Substitutions in an antibody Fv against a Cellulomonas PKD domain-containing protein

Target sequence: MPDVDGLCDDGTPLVYASTCEGWEPPWWRTVLEPGAAAWSPWERLDLGSCPADRLPAMTAEDFRRLALPAPVLRTQPAGDWVLVNIETVVMTDATPVVLTTDLLGVPVEVEARPTLFTYDFGDGSEPLVTRDAGRPWPDVTTYHVYERPGTAAITLTTTWSGRYRAIGASEWSDVAGTATTTTTGAPFRVEERTSRLVSGLCTDRPAPPDC

Starting Fv sequences: VH: EVKLEESGGGLVQPGGSMKLSCAASGFTFKEHAMDWVRQSPEKGLEWVAEILEPTNPLAIHYAESVKGRFTVSRDDSKSSVYLQMNSLRAEDTGIYYCSGYDFDYWGQGTLVTVSA VL: QVVLTQSPGIMSASPGEKVTITCSASSSVSSMYWFQQKPGTSPKLWIYSTSWLASGVPARFRGSGSGTSYSLTISRMEAEDAATYYCQQYRSNSVTFGGGTKLEIK

The two are predicted to dock like this:
């Protein structure tokens, strides 16, 4: 058996190609059979291992159990009503987050990033599915136009992908599946204003303060 | 291990048609956007198409240069994405990659040559 | 729609030099992705969400920027960093790439 400092039988250092940070060298064995004149040749019992080889795989269900912080839903206008046939802007935050958790007794660091945003506008329209986190007025990219008066609420579903590593390791492993979070906005009225005087429309440039 | 493998490329005459396939494994395919990206010496990397939500085909977007001529589709039961290319032009020549998992993974590419 | 202009188009650096590659957008974008590509291989995601390093990317790489101006920085050039780097953005359901920056080792 090589000693713990990794020397060969001749006292030279054992050299292992292609090691990772935190690599553990292989175990070795030699035996002396009853009646034998010499110990058997050293037998390598494994190939060594990197921290990632020793870490249990994080399943999609493990990832979904994390308390991922649902990204905020922002709208313009931000108040409790919007106008029929005028753009209602939607926006969120696409910043990745880092969490810690325990994976079968191993403390791990998990990095999760938002990859897809699904907006249900609460009016029976098809959802908006996009990678775009949105931009506020005046440089708007993601929005919805309500066509009928009534009451609506917007639901944002965020899809997350992730990677994980043991605390202190340098190498990441990918989570095979995804997780989702849901942010539900407060209900608001959708109103028709054909002869109403207002300070301005929320689509005006610049937007009025009551947006 | 995530793997993406494109197939279906080859030589085609201008005005012709070709269908590319991309088979995926190692991730939950049905919940990820898939993209086609092509590369040529003249234009470098050029995005072609994306297909975002598998349950809503309206979540499909195309580059202006291919709109009306190319159609992307996916079959989640086979973990595959497809690119139907019609009315091919010389400028469509290039290596076509599929990409997934928010551009983390790319296939090796399949060469499409549009030449008389 | 959004045009990404990378600068420089080609550059050389000696080992240990600081390298900065820029990407300018014709309109504001929320974030920037960067890809590394070596000859005969597929592009590899290198930096995502402006400043987050993809798996396996050395810590000497850094991404930064906002609005219309983004950069990729290598604190100390290594020979293995010679490659072509592309920036990429997503806005209004349209993906565009920069024209690339070929980084060579001196």

The site on this PKD domain-containing protein spans strands and loops, with charged residues (Arg113, Arg131, Arg135, Asp174) among small or nonpolar ones (Pro96, Val129, Ala176). Numbering is sequential along each chain, not by an antibody scheme. All structures and binding outcomes are computational estimates, and none has been measured. Each round is compared with the parent, the best design up to that point.

1. Light-chain S92R leaves predicted binding about the same and is not kept. Like serine, the arginine hydrogen-bonds to target Asp132 through its backbone. It adds hydrogen bonds to target Thr130 and Val140 and rests against Thr141, without evident benefit.

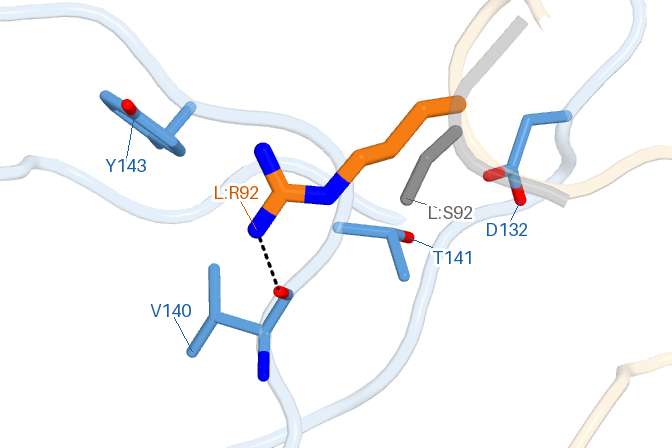
Light-chain S92R near target Asp132, Val140, Thr141 and Tyr143, with the old side chain gray, the new one orange and target residues blue. These views use one predicted model apiece and draw its polar contacts as dashes; the text follows the consensus of the predictions, so the two can differ.

2. Heavy-chain E50R with light-chain S55W gives a far poorer predicted binder, with no reliable placement on the target. In the parent, heavy-chain Glu50 forms a salt bridge with target Arg131, and light-chain Ser55 hydrogen-bonds to target Arg163. Charge repulsion or tryptophan's bulk could be responsible, and both substitutions are dropped.

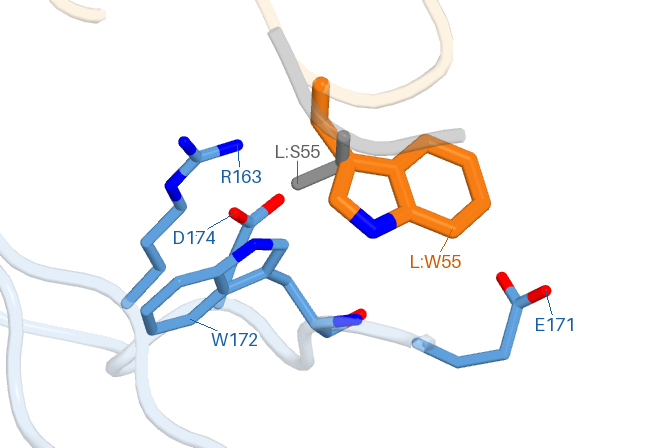
Light-chain S55W near target Arg163, Glu171, Trp172 and Asp174.

3. Heavy-chain Y105L makes little difference to predicted affinity and is set aside. Leucine cannot supply this CDR-H3 tyrosine's hydrogen bond to target Asp174. Heavy-chain Tyr101 now lies against that aspartate, which may compensate.

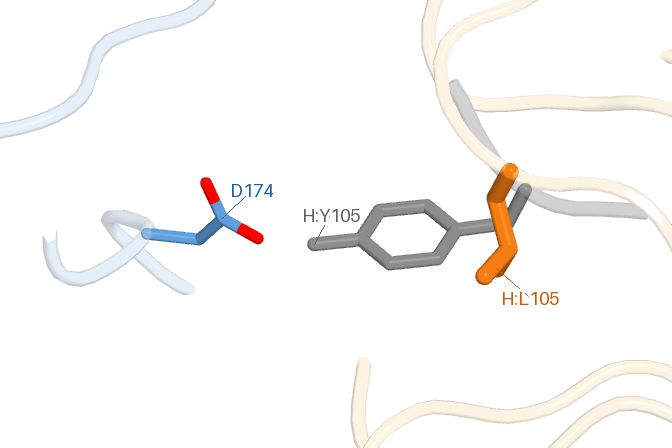
Heavy-chain Y105L beside target Asp174.

4. With light-chain A54G, predicted binding is essentially unchanged, so the parent stays. Either residue at this CDR-L2 position only grazes target Arg163. Neighboring light-chain Ser55 loses its hydrogen bond to that arginine, while light-chain Ser30 gains one to target Gly134.

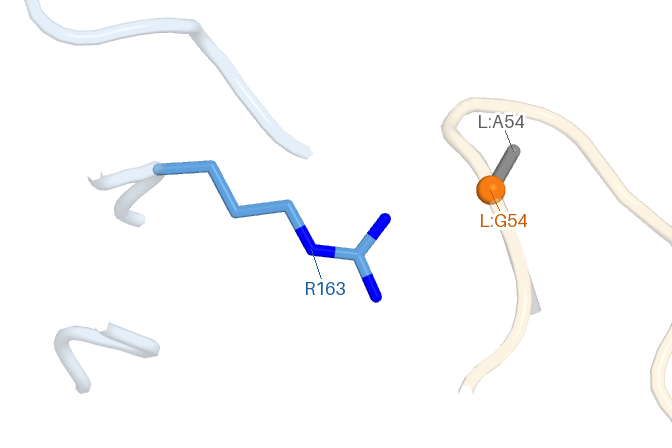
Light-chain A54G beside target Arg163.

5. Light-chain S30N yields a far better predicted binder, which becomes the parent. The CDR-L1 serine only brushes target Gly134 and Arg135, whereas asparagine hydrogen-bonds to the Gly134 backbone and to Arg135. Its longer side chain, able to donate and accept hydrogen bonds, probably suits this polar loop.

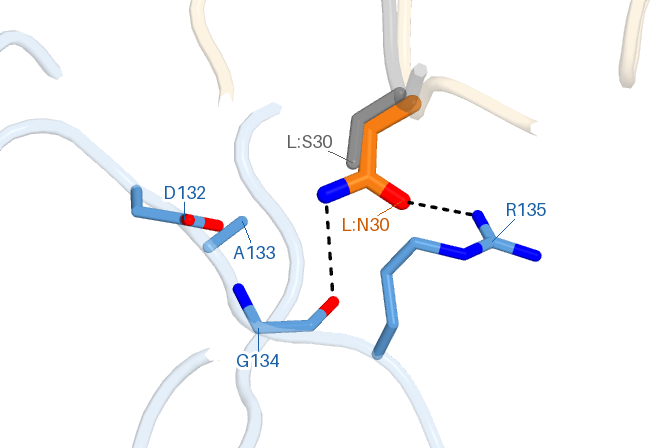
Light-chain S30N near target Asp132, Ala133, Gly134 and Arg135.

6. After heavy-chain D35N, the Fv is far less likely to bind, by the model, and the substitution is rejected. The aspartate forms a salt bridge with target Arg131, and the variant has no dependable bound arrangement. Asparagine has nearly the same shape, so the negative charge appears to be what matters.

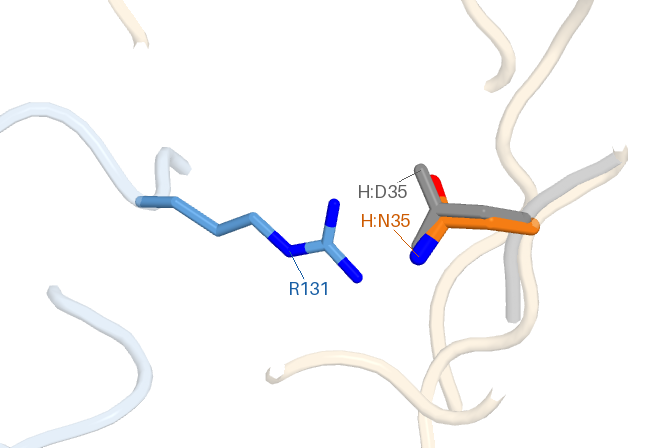
Heavy-chain D35N beside target Arg131, with the variant laid onto the earlier design's pose.

7. Predicted affinity is lower with heavy-chain F103L, which is discarded. Both side chains make only marginal contact with target Arg131, so direct contacts do not explain the result. Light-chain Tyr90 loses its packing against target Asp132, and the aromatic ring may help support the surrounding loops.

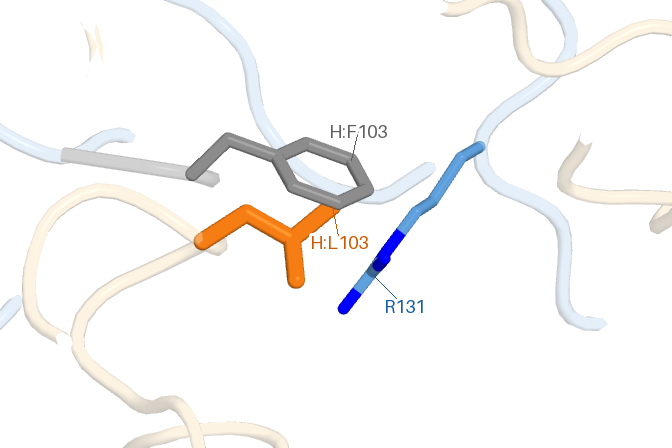
Heavy-chain F103L beside target Arg131.

8. Heavy-chain H32F with light-chain S92G gives stronger predicted binding, and both carry forward. The CDR-H1 histidine only skims target Ser161 and Thr178, while phenylalanine lies against Ala176, Gly177 and Thr178, small residues that could accommodate a flat nonpolar ring. The light-chain glycine retains the backbone hydrogen bond to target Asp132. Neither substitution is tested alone, so the credit cannot be assigned.

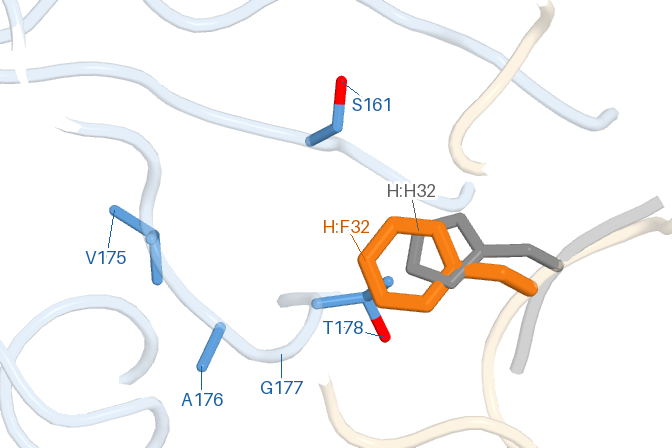
Heavy-chain H32F near target Ser161, Val175, Ala176, Gly177 and Thr178.

9. Light-chain W52Y is a comparable predicted binder and does not replace the parent. The CDR-L2 tryptophan covers target Pro96, Val98 and Glu111, while the smaller tyrosine keeps only Pro96. Aromatic contact with the proline may be sufficient.

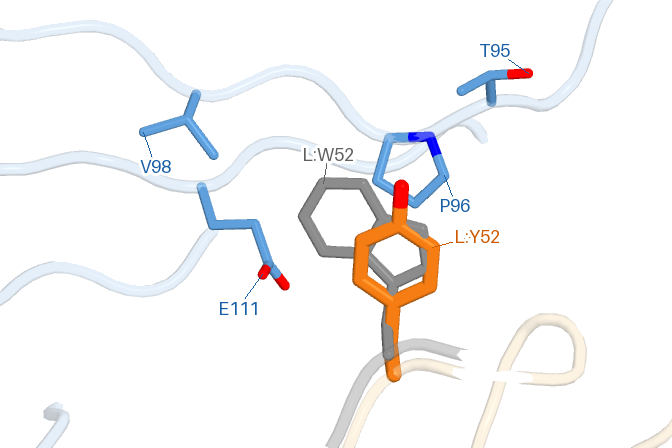
Light-chain W52Y near target Thr95, Pro96, Val98 and Glu111.

10. Light-chain A54P and R91N together make predicted binding far weaker and are dropped. No trustworthy complex emerges. In the parent, light-chain Ala54 scarcely meets target Arg163, while light-chain Arg91 forms a salt bridge with target Asp139 and contacts Thr141, despite the nearby positive charge of Arg135. Either losing that bridge or constraining CDR-L2 with proline could explain the decline.

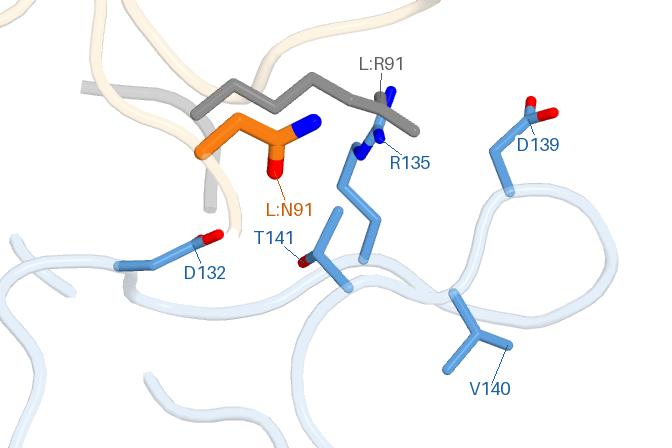
Light-chain R91N near target Asp132, Arg135, Asp139, Val140 and Thr141.

11. Heavy-chain D102G leaves predicted affinity level and is not adopted. The CDR-H3 aspartate forms salt bridges with target Arg113 and Arg131 and touches Thr115, while glycine makes no lasting contact. Salt bridges evidently differ in value, since these seem dispensable where that of heavy-chain Asp35 does not.

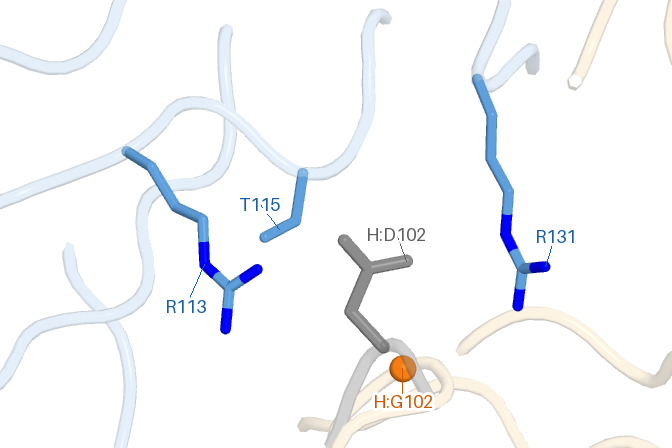
Heavy-chain D102G near target Arg113, Thr115 and Arg131.

12. With heavy-chain L58I and D104G, the Fv is about as likely to bind, by the model, and the parent stands. The leucine's packing against target Glu126 and the aspartate's salt bridge with target Arg113 both disappear. Removing the aspartate also relieves a like-charge approach to target Asp174, which may offset the losses.

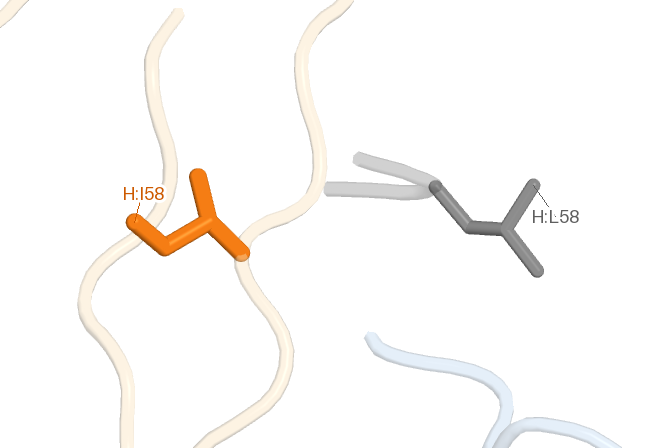
Heavy-chain L58I, with the old binder laid onto the new pose and no target residue close enough to draw.

13. Heavy-chain A59P with light-chain G92L produces a much poorer predicted binder, whose position on the target is unresolved. Neither is kept. In the parent, heavy-chain Ala59 sits against target Val129, and light-chain Gly92 makes its backbone hydrogen bond to target Asp132. Proline may distort CDR-H2, or branched leucine may fit badly, although arginine's tolerance in round 1 argues against size alone.

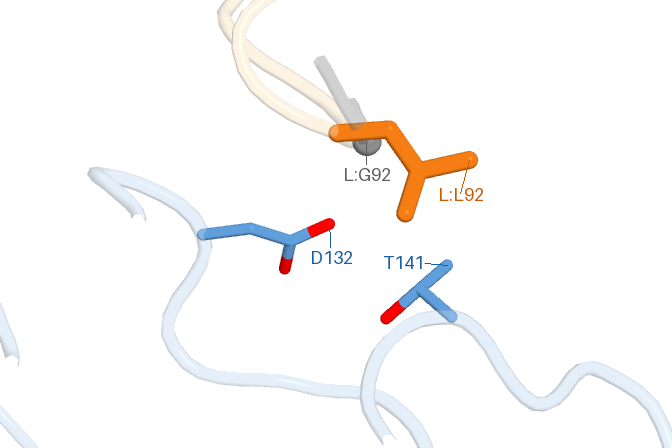
Light-chain G92L near target Asp132 and Thr141.

14. Predicted affinity is far lower for heavy-chain F32S with light-chain N30F, and the pair is rejected. The model cannot settle on a complex. Serine removes the ring lying along target Ala176 to Thr178, and phenylalanine cannot reproduce the asparagine's hydrogen bonds to target Asp132, Gly134 and Arg135. Either loss may be responsible.

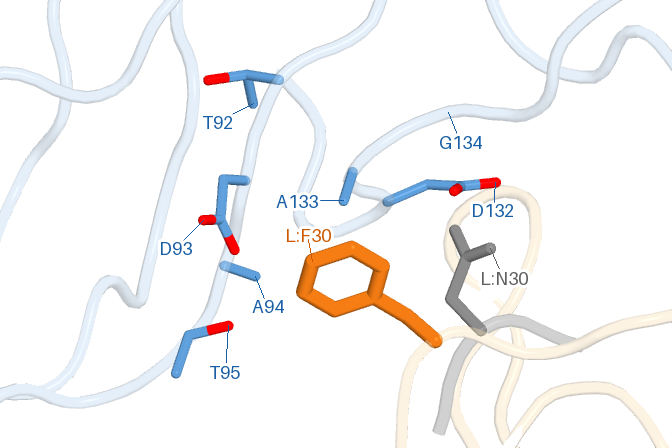
Light-chain N30F near target Thr92, Asp93, Ala94, Thr95, Asp132, Ala133 and Gly134.

15. Heavy-chain Y101R with light-chain S31Y gives a better predicted binder, the new parent. The heavy-chain arginine gives up tyrosine's contacts with target Ser161 and Val175 but keeps the hydrogen bond to the Gly162 backbone. It adds a salt bridge with target Asp174, though it sits near positively charged Arg113. Where the light-chain serine has no persistent contact, tyrosine rests on target Ala94 and hydrogen-bonds to the Ala94 backbone and to Thr95. Charge pairing and greater reach may each contribute.

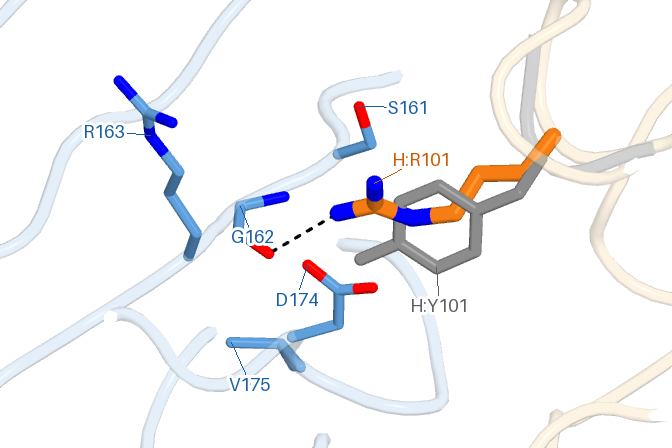
Heavy-chain Y101R near target Ser161, Gly162, Arg163, Asp174 and Val175.

16. Heavy-chain T28L with light-chain A54Q has no clear effect on predicted binding, and neither is retained. Leucine preserves the backbone-to-backbone hydrogen bond with target Ala176, trading threonine's side-chain hydrogen bond for packing against Ala176 and Gly177. Glutamine, like alanine, hardly reaches target Arg163.

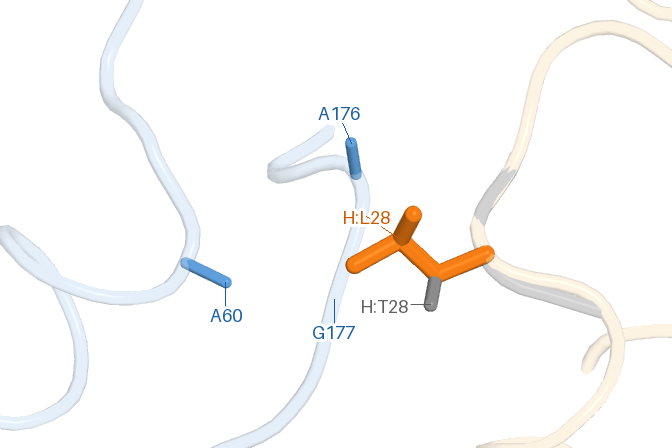
Heavy-chain T28L near target Ala60, Ala176 and Gly177.

17. Heavy-chain N56S and Y105F leave predicted affinity much as it is, and the parent remains. The asparagine only brushes target Glu126, Pro127 and Val129, and serine only Val129. Phenylalanine lacks the hydroxyl that bonds to target Asp174, again suggesting that this bond is expendable.

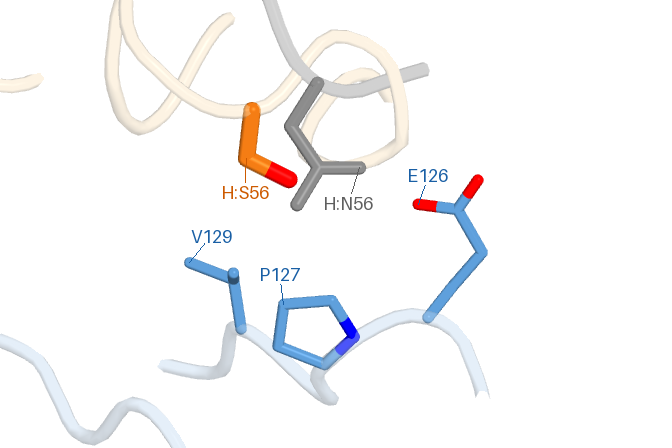
Heavy-chain N56S near target Glu126, Pro127 and Val129.

The best design comes from round 15 and carries heavy-chain H32F and Y101R with light-chain S30N, S31Y and S92G. Its predicted binding is far stronger than that of the starting Fv, and its interface is modelled with confidence.

Final Fv sequences: VH: EVKLEESGGGLVQPGGSMKLSCAASGFTFKEFAMDWVRQSPEKGLEWVAEILEPTNPLAIHYAESVKGRFTVSRDDSKSSVYLQMNSLRAEDTGIYYCSGRDFDYWGQGTLVTVSA VL: QVVLTQSPGIMSASPGEKVTITCSASSSVNYMYWFQQKPGTSPKLWIYSTSWLASGVPARFRGSGSGTSYSLTISRMEAEDAATYYCQQYRGNSVTFGGGTKLEIK

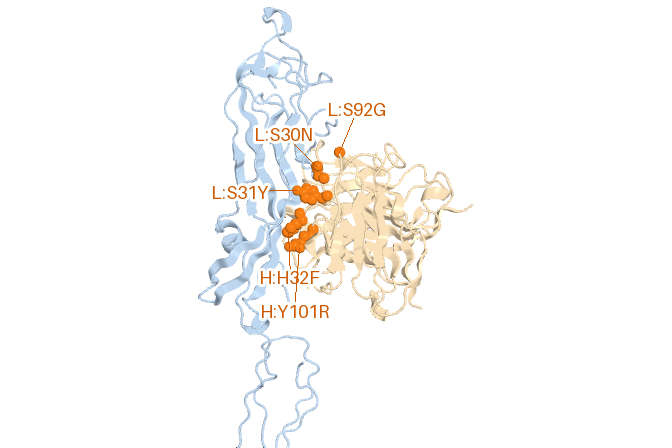
The final complex, with the target pale blue, the binder pale orange and side chains that differ from the start as orange spheres.

The predictions most clearly favor a negative charge at heavy-chain 35 facing target Arg131, a hydrogen-bonding amide at light-chain 30 beside target Gly134 and Arg135, and phenylalanine over leucine at heavy-chain 103. From paired substitutions, and so less certainly, they favor a nonpolar ring at heavy-chain 32 along target Ala176 to Thr178, arginine at heavy-chain 101 near target Asp174, and tyrosine at light-chain 31 against target Ala94 and Thr95. Heavy-chain Glu50 and light-chain Arg91 appear worth keeping for their salt bridges.

Heavy-chain 102, 104 and 105 tolerate losing their polar contacts in separate variants, and light-chain 52 accepts a smaller aromatic. The predictions disfavor weakening the acidic pair of heavy-chain Asp35 and Glu50 around target Arg131. Proline at heavy-chain 59 or light-chain 54, and tryptophan, leucine or phenylalanine at light-chain 55, 92 or 30 respectively, also warrant caution, although each appears only alongside another substitution.